Side-chain swaps in a nanobody against a stress-response A/B barrel protein

The target is a stress-response A/B barrel domain-containing protein from Alphaproteobacteria.

Target sequence: MFRHMAILKFKDDADPAAIDAYMAAFPGFANGMPTINKWYIGRNEGAGGESHVKRHGLRGNYDVGLVLEFYTPDDYLKYAESKEHQAFFERYCAPIFAERVVVQFHPGETEFHPD

Starting nanobody, numbered sequentially along the chain: QVQLQESGGGLVQAGGSLRLSCAASERLSFGYVMGWFRQGPGKEREFAAAIDLSGGRTYYADSVKGRFTISRDNDKNTVYLQMNSLKPDDTAVYYCAAKGWGIPSTIADPERYSYWGQGTQVTVSS

The predicted pose of the binder on its target:
């Protein structure tokens, strides 16, 4: 399965109510997209105390983690080009996000060996 | 609601230059594309140029490439189209337009643009 991983940063002046609306609307949007097999979204929590978090950059850099699982890279392209994705972006994403960084990959094979 | 206002159109001799401006009523930075379409007499509206406001990547129709330059001033929410070496065939109403989510396959499609200006006339005399 093809993975699209995004980390997103809020605008400094993003309206908290608009952020809440985005987070609330995302599940319905993603579930309505036939190209998306699975999705994960969450606010950046960062684990550990202030020194550990700062040393390793676990918080304060980006605000939202997003993973979309597509069947193929072509399914991502259909999603990205879709009118539904553009409408969701314009209504919910554009008002609140300042930055986005993305990596896309096929996960490596993982073999589990229980004893 | 985003409103777009063009300016800078007019009458110019062939070989001359004009600079069009398009001001947006609010900041359109992340994810938006702003661009220009044009409609000549008796023709369909066609893509001319666009700029991705996030990374500054520019796009041009083959008919204007090398002669037109699109640029931006994010502090003024304004996009500019510098038009050099103008030809009579460049005569058209030029429309500023904007869309969310810049992706190459949709840049030239006027149906994908959500916001439009009223247009400014450019006339190039022979």
């Amino acid at each position: 399965m093809f993975r699209h991983m995004a980390i997103l940063k809020f605008k400094d002046d993003a309206d908290p109510a608009a952020i809440d609306a985005y987070m609330a609307a995302f599940p319905g949007f993603a579930n309505g997209m036939p190209t998306i097999n699975k999705w994960y979204i969450g606010r950046n929590e960062g684990a550990g105390g202030e020194s550990h978090v700062k040393r390793h950059g676990l918080r304060g850099n980006y605000d939202v983690g997003l993973v979309l699982e597509f069947y193929t890279p072509d399914d991502y392209l259909k999603y990205a080009e879709s009118k539904e994705h553009q409408a969701f972006f314009e209504r919910y994403c554009a008002p609140i996000f300042a930055e986005r960084v993305v990596v896309q990959f096929h996960p490596g094979e993982t073999e589990f060996h229980p004893d | 609601q985003v409103q777009l206002q063009e300016s800078g159109g007019g009458l110019v001799q062939a070989g001359g230059s004009l600079r069009l401006s398009c001001a947006a009523s609010e900041r359109l930075s992340f994810g938006y594309v702003m661009g220009w379409f044009r409609q000549g007499p008796g023709k369909e509206r066609e893509f001319a140029a666009a700029i991705d406001l996030s990374g500054g990547r520019t796009y041009y129709a083959d008919s204007v490439k090398g002669r037109f330059t699109i640029s931006r001033d994010n502090d003024k929410n304004t996009v500019y189209l510098q038009m050099n070496s103008l030809k009579p065939d460049d005569t058209a109403v030029y429309y500023c337009a904007a869309k969310g989510w810049g992706i190459p396959s949709t840049i030239a499609d006027p149906e994908r643009y959500s916001y439009w200006g009223q247009g400014t006339q450019v006339t190039v005399s022979s």

Every structure and every effect on binding here is a computer prediction, not a measurement.

In the binder, Gly31 of CDR1 grazes the target's Phe89, while Ser105 of CDR3 hydrogen-bonds to and rests against the target's Glu81. Does G31L/S105M leave the predicted affinity intact? No, it drops sharply, and no reliable complex emerges. Methionine lacks serine's hydroxyl and leucine adds bulk where there was no side chain, so either swap could be responsible. The starting design remains the current lead.

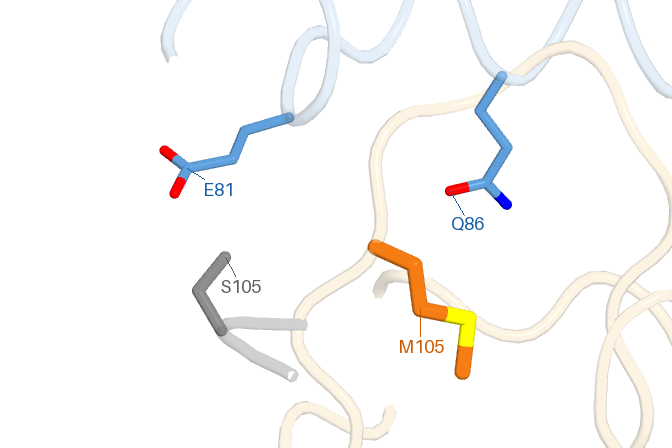
S105M overlaid on the earlier pose near target Glu81 and Gln86, with the old side chain gray, the new one orange and target residues blue. The close-ups each come from a single predicted structure, whose polar contacts are dashed; the discussion ignores those that don't recur across predictions.

The backbone of the binder's Gly100, in CDR3, hydrogen-bonds to the target's Glu90. What would you expect G100Y/S105E, which also replaces the serine bonded to Glu81, to do to binding? Probably weaken it greatly, by this prediction. The variant cannot be placed with confidence. A tyrosine ring may crowd the close backbone approach, and a glutamate could repel the target's Glu81.

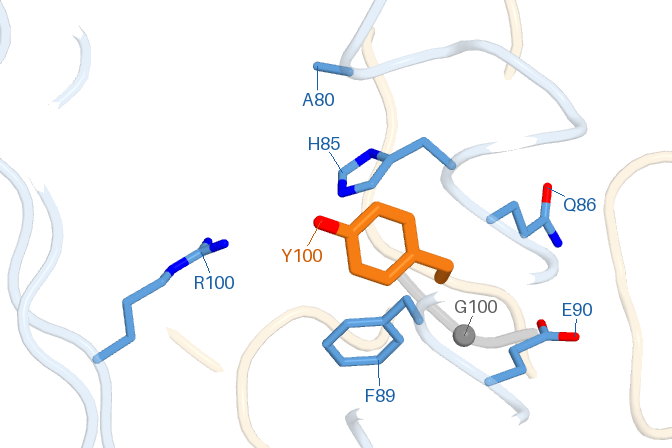
G100Y near target His85, Gln86, Phe89 and Glu90.

The binder's Ile103 lies against the target's Ala80 and Glu81, close to the bond made by binder Ser105. Is the I103P/S105R variant predicted to bind worse than the current lead? Yes, far worse, with no dependable binding mode. Arginine might seem a good match for the target's glutamate, but it may be too long here, or proline may distort CDR3.

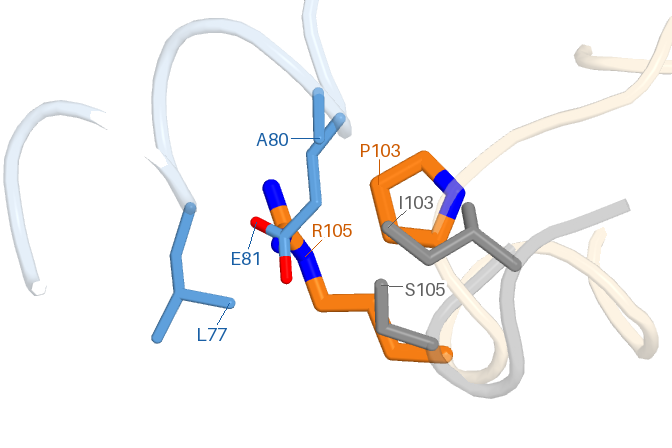
I103P/S105R overlaid on the earlier pose near target Leu77, Ala80 and Glu81.

The binder's Tyr32, in CDR1, touches the target's Ala94. Its Trp101, in CDR3, hydrogen-bonds to the backbone of target Ala80 and packs against His85, Phe89 and Arg100. Is Y32W/W101N a weaker or stronger partner for the target? Stronger, it appears from the prediction, and it becomes the current lead.

Trp32 reaches the target's Glu90 as well as Ala94. Asn101 keeps the Ala80 bond, adds one to His85 and leans on Gln86, while binder Ser105 loses its packing against Glu81. The broader ring at 32, the new polar bond at 101, or both may explain the gain.

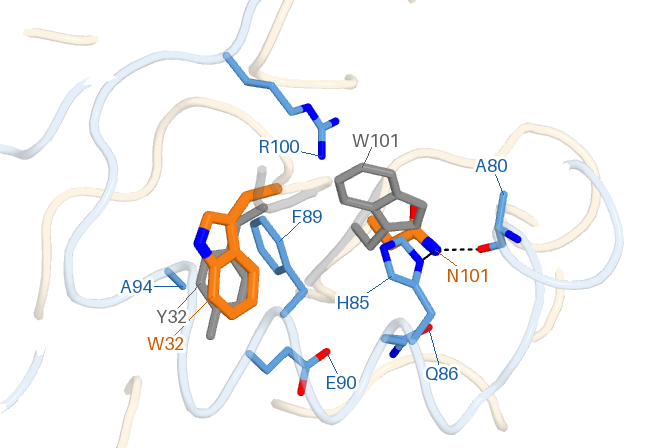
Y32W/W101N among target Ala80, His85, Gln86, Glu90 and Ala94.

The binder's Phe30, in CDR1, nestles against the target's Phe89, Phe97, Ala98, Glu99 and Arg100, while binder Gly31 only brushes Phe89. With F30M/G31L, would the binder be predicted to hold on more firmly? No, much less firmly, and its position becomes uncertain. Flexible methionine may fill the site less well than a flat ring, though G31L has now appeared in two unfavorable pairs.

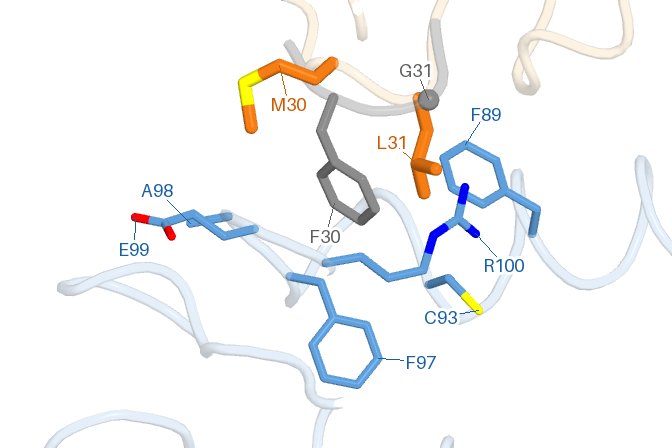
F30M/G31L overlaid on the earlier pose near target Phe89, Phe97, Ala98, Glu99 and Arg100.

The binder's Ser114, in CDR3, hydrogen-bonds to the target's Glu90, and its Gly31 still skims Phe89. Does G31E/S114T leave the predicted affinity intact? Yes, it is about the same, and the swaps are not carried forward.

Glu31 packs against the target's Phe89 and forms a salt bridge with its Arg100. Thr114 keeps the Glu90 bond and adds packing there, and binder Lys99 gains a hydrogen bond to Gln86. These extra contacts bring no clear benefit, perhaps because the cost of shedding water offsets them. Position 31 can evidently accept a side chain.

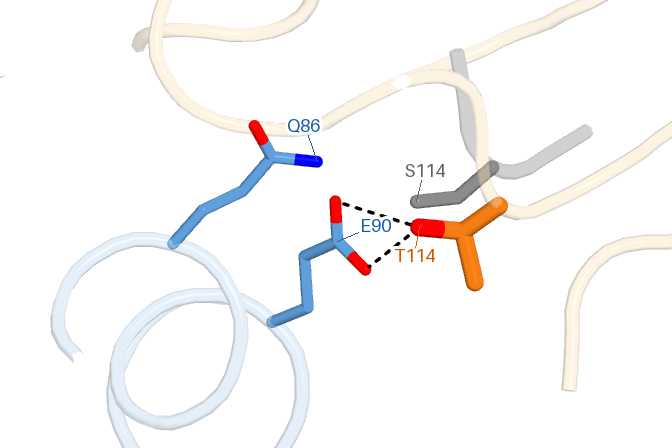
S114T beside target Gln86 and Glu90.

The binder's Phe30 sits between the target's Phe89 and the stretch from Phe97 to Arg100, and its Trp32 covers Glu90 and Ala94. What would you expect F30Y/W32N to do to binding? Probably weaken it a great deal, as the prediction finds no convincing complex. Tyrosine's hydroxyl may lack a partner, or small asparagine may leave bare the surface that tryptophan covers.

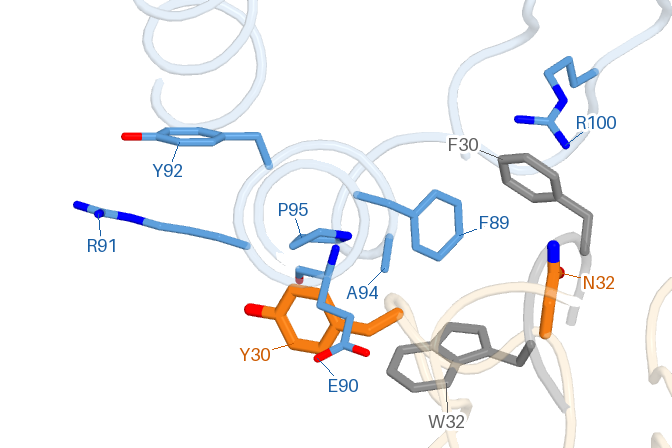
F30Y/W32N overlaid on the earlier pose near target Phe89, Glu90, Ala94 and Arg100.

The binder's Arg112, in CDR3, hydrogen-bonds to the backbone of target Glu81, packs against Lys83, and bonds to Gln86 through both backbone and side chain. Binder Ile103 rests on Ala80 and Glu81. Is I103A/R112A predicted to bind worse than the current lead? Yes, much worse, with no trustworthy placement. Two alanines plausibly strip away both nonpolar packing and a polar network.

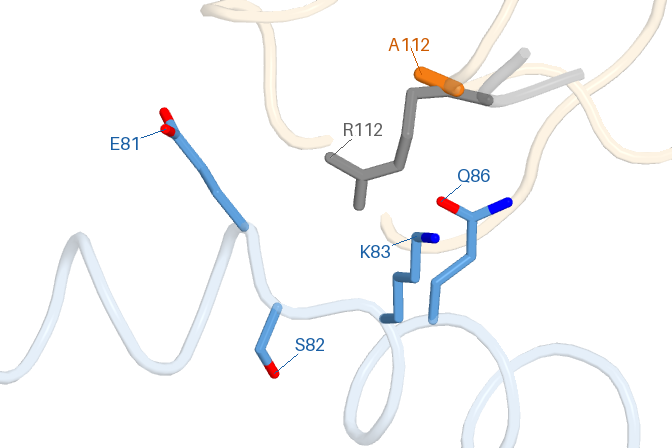
R112A near target Glu81, Ser82, Lys83 and Gln86.

G31S/R112K changes the binder glycine that grazes target Phe89 and the arginine that bridges target Glu81 and Gln86. Is this variant a weaker or stronger partner? Far weaker, the prediction suggests, and the complex is left unresolved. Lysine keeps the charge but lacks arginine's flat, branched set of hydrogen-bond donors. That seems the likelier cause, since position 31 has accepted the larger glutamate, but serine cannot be ruled out.

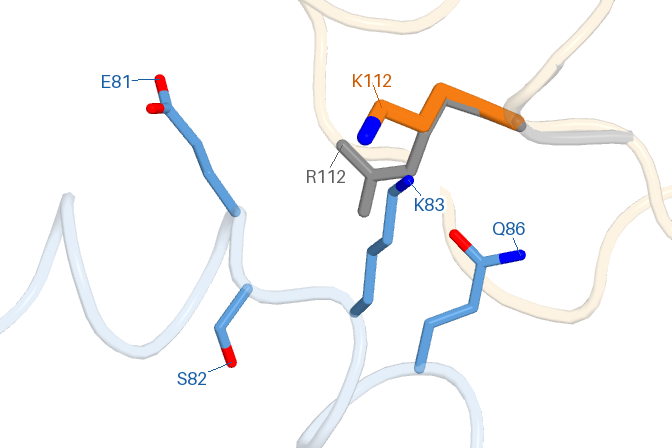
R112K overlaid on the earlier pose near target Glu81, Ser82, Lys83 and Gln86.

The binder's Lys99, in CDR3, makes only glancing contact with the target's Gln86 and Glu90. Its Asn101 bonds to Ala80 and His85 and leans on Gln86. With K99A/N101F, would the predicted grip be firmer? No, it is less firm, and the current lead stands.

Ala99 stays at the fringe. Phe101 trades the hydrogen bonds for packing against the target's His85, Phe89 and Arg100, and binder Ile103 slips off Ala80. The lost contacts may matter, or lysine may support the loop in a way its few target contacts do not reveal.

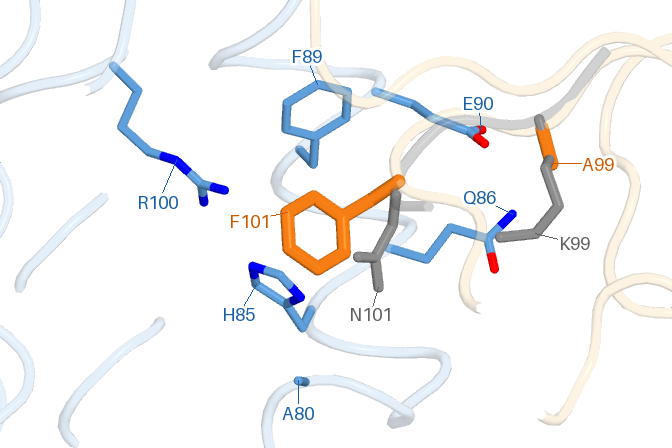
K99A/N101F among target Ala80, His85, Gln86, Phe89, Glu90 and Arg100.

F30I/G100D replaces the binder ring lying against target Phe89 and Phe97 and the glycine whose backbone bonds to target Glu90. Does it leave the predicted affinity intact? No, affinity falls steeply and no clear binding mode remains. Branched isoleucine may be a poor substitute for a flat ring, and aspartate would bring a negative charge close to the target's glutamate.

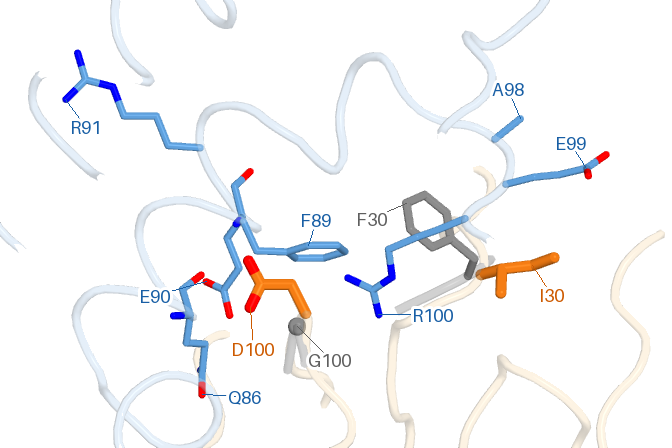
F30I/G100D overlaid on the earlier pose near target Phe89, Glu90, Ala98 and Arg100.

The binder's Ser29, in CDR1, has no persistent target contact, whereas its Asn101 bonds to the target's Ala80 and His85. What would you expect S29P/N101M to do to binding? Probably weaken it severely, as the modelled binder finds no settled position. Proline could bend the loop that presents binder Phe30. Methionine, for its part, offers neither asparagine's hydrogen bonds nor an aromatic face.

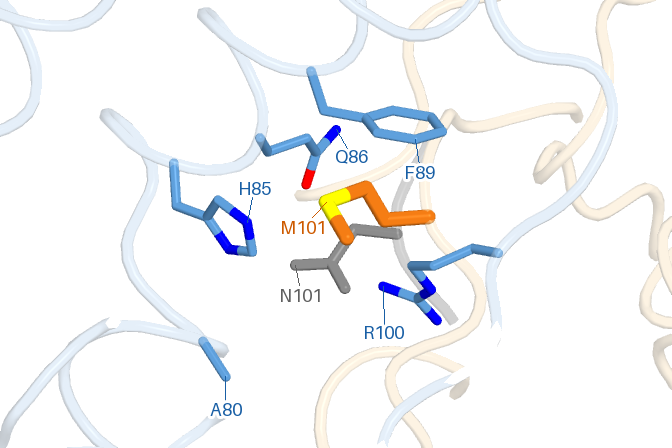
N101M near target Ala80, His85, Gln86, Phe89 and Arg100.

The binder's Ser105 and Arg112 both hydrogen-bond to the target's Glu81, and the arginine also engages Lys83 and Gln86. Is S105T/R112N predicted to bind worse than the current lead? Yes, by a wide margin, with no credible complex. Asparagine is probably too short to span arginine's partners. Threonine keeps a hydroxyl, although its extra methyl could also interfere.

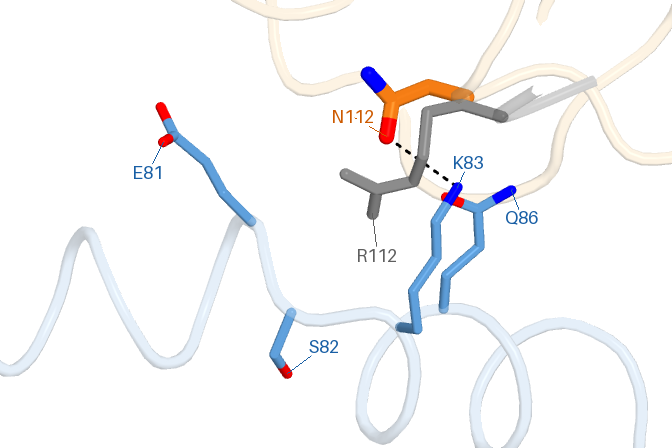
R112N near target Glu81, Ser82, Lys83 and Gln86.

F30K/W32V replaces two rings in the binder's CDR1, one against the target's Phe89 and Phe97, the other over Glu90 and Ala94. Is this a weaker or stronger partner? Much weaker, it appears, since the prediction cannot place it reliably. Lysine would bring a positive charge into a largely nonpolar site beside target Arg100, and valine would cover far less surface than tryptophan.

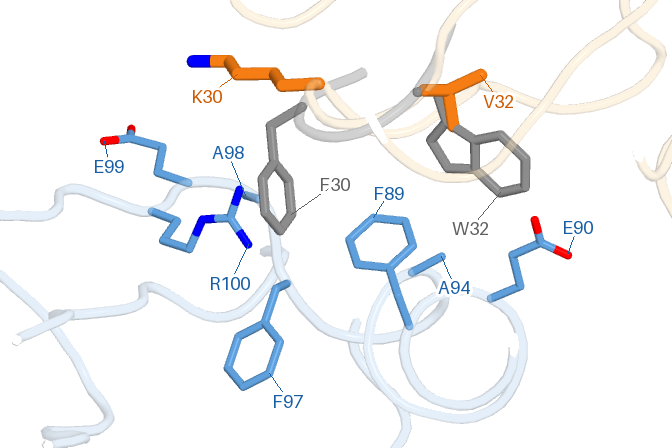
F30K/W32V overlaid on the earlier pose near target Phe89, Glu90, Ala94, Phe97 and Arg100.

The binder's Asn101 contacts the target's Ala80, His85 and Gln86, and its Ile103 rests on Ala80 and Glu81. With N101F/I103L, would the binder be predicted to hold on more firmly? Yes, more firmly, and this variant becomes the current lead.

Phe101 packs against the target's Ala80, His85 and Phe89, while Leu103 keeps both of isoleucine's contacts. The same phenylalanine fares worse alongside K99A, so its value seems to depend on context. Here binder Lys99 is retained and both new residues reach Ala80, which may give a snugger nonpolar fit.

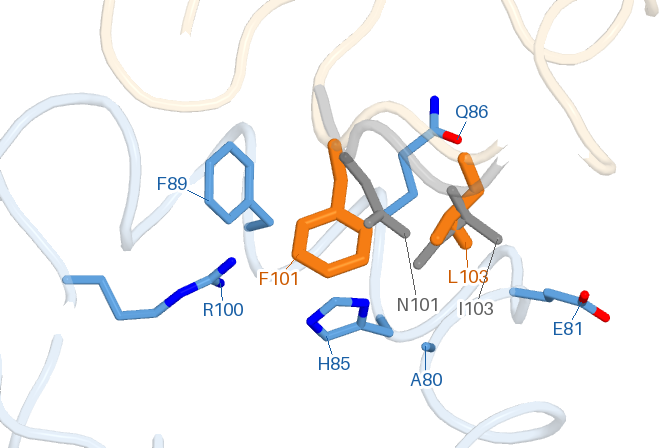
N101F/I103L among target Ala80, Glu81, His85 and Phe89.

The binder's Lys99 lightly brushes the target's Gln86 and Glu90, and its Gly100 backbone bonds to Glu90. Does K99S/G100W leave the predicted affinity intact? No, it drops sharply, with no well-defined complex. Tyrosine, aspartate and now tryptophan at binder position 100 all accompany large losses, suggesting little room for a side chain, though each comes with a second swap.

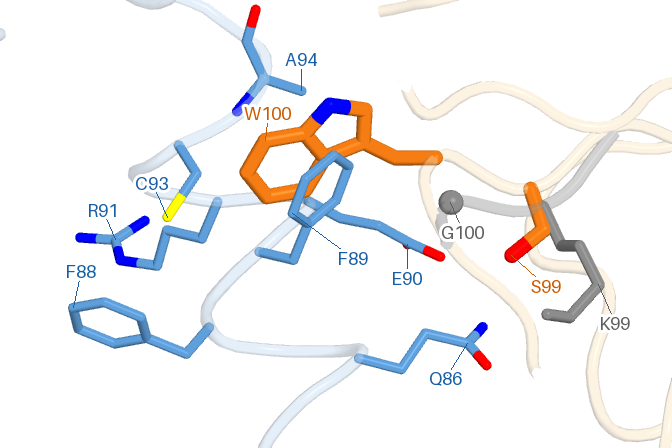
K99S/G100W overlaid on the earlier pose near target Gln86, Phe89, Glu90 and Cys93.

The binder's Phe30 contacts the target's Phe89 and Phe97 through Arg100, and its Leu103 touches Ala80 and Glu81. What would you expect F30W/L103I to do to binding? Probably strengthen it, according to the prediction, and it becomes the current lead.

Trp30 meets the same target residues as phenylalanine, while the restored Ile103 touches only Ala80. The contacts alone do not explain the gain. The larger ring may fill its site more fully, but its effect is not separated from the change at 103.

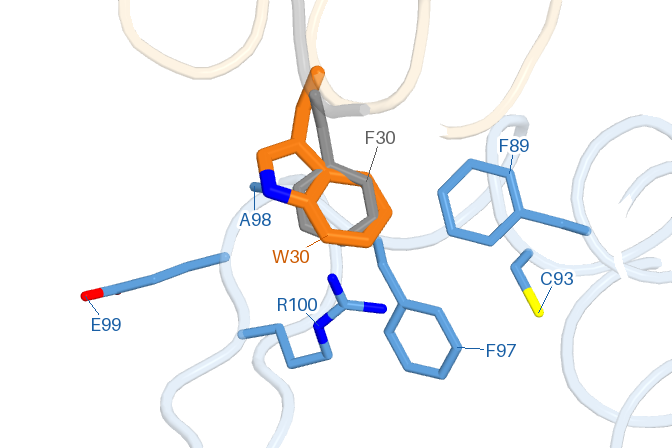
F30W among target Phe89, Phe97, Ala98, Glu99 and Arg100.

The binder's Trp32 covers the target's Glu90 and Ala94. Its Arg112 now bonds to the backbones of target Glu81 and Ser82, as well as engaging Lys83 and Gln86. Is W32K/R112L predicted to bind worse than the current lead? Yes, far worse, with no reliable arrangement. Leucine cannot make arginine's side-chain hydrogen bonds, and lysine gives up a broad ring, even if its charge might suit Glu90.

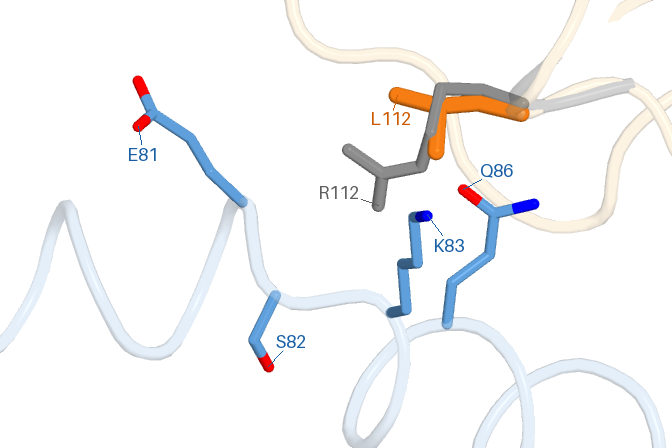
R112L overlaid on the earlier pose near target Glu81, Ser82, Lys83 and Gln86.

The best design overall carries F30W/Y32W/W101F relative to the start and is predicted to bind far better. Its modelled interface is confident and includes a hydrogen bond from binder Ser29 to target Lys11.

Final sequence: QVQLQESGGGLVQAGGSLRLSCAASERLSWGWVMGWFRQGPGKEREFAAAIDLSGGRTYYADSVKGRFTISRDNDKNTVYLQMNSLKPDDTAVYYCAAKGFGIPSTIADPERYSYWGQGTQVTVSS

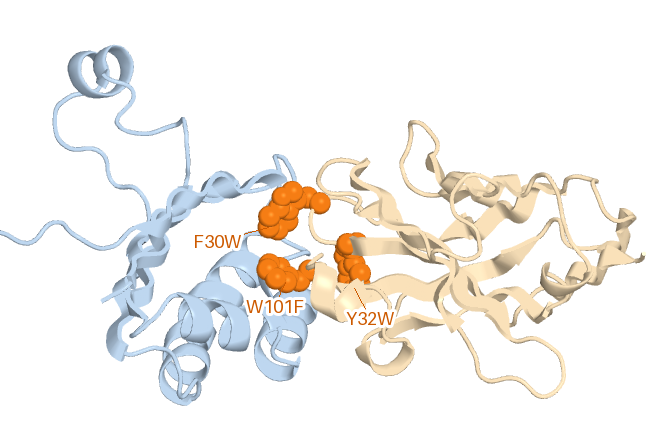
The whole final complex, with the target pale blue, the binder pale orange and the side chains that differ from the start as orange spheres.

For this target, the predictions favor aromatic packing supported by well-placed hydrogen bonds. Tryptophan at binder position 30 lies against the target's Phe89 and Phe97 through Arg100, and another at 32 covers Glu90 and Ala94. Phenylalanine at binder 101 suits Ala80, His85 and Phe89, though asparagine offers a polar alternative. Isoleucine or leucine fits at binder 103, over Ala80.

The predictions also favor keeping the binder's Arg112 for its network from target Glu81 to Gln86, Gly100 for its close backbone approach to Glu90, Ser105 for Glu81, and a small hydroxyl side chain at 114 for Glu90. Binder Lys99 seems worth retaining despite its light contact.

They disfavor nonaromatic residues at binder positions 30 and 32, tyrosine at 30, leucine at 31, proline at 29 or 103, and any tested replacement at 100, 105 or 112. Because every step pairs two swaps, these preferences are inferences, firmest where several different pairs agree.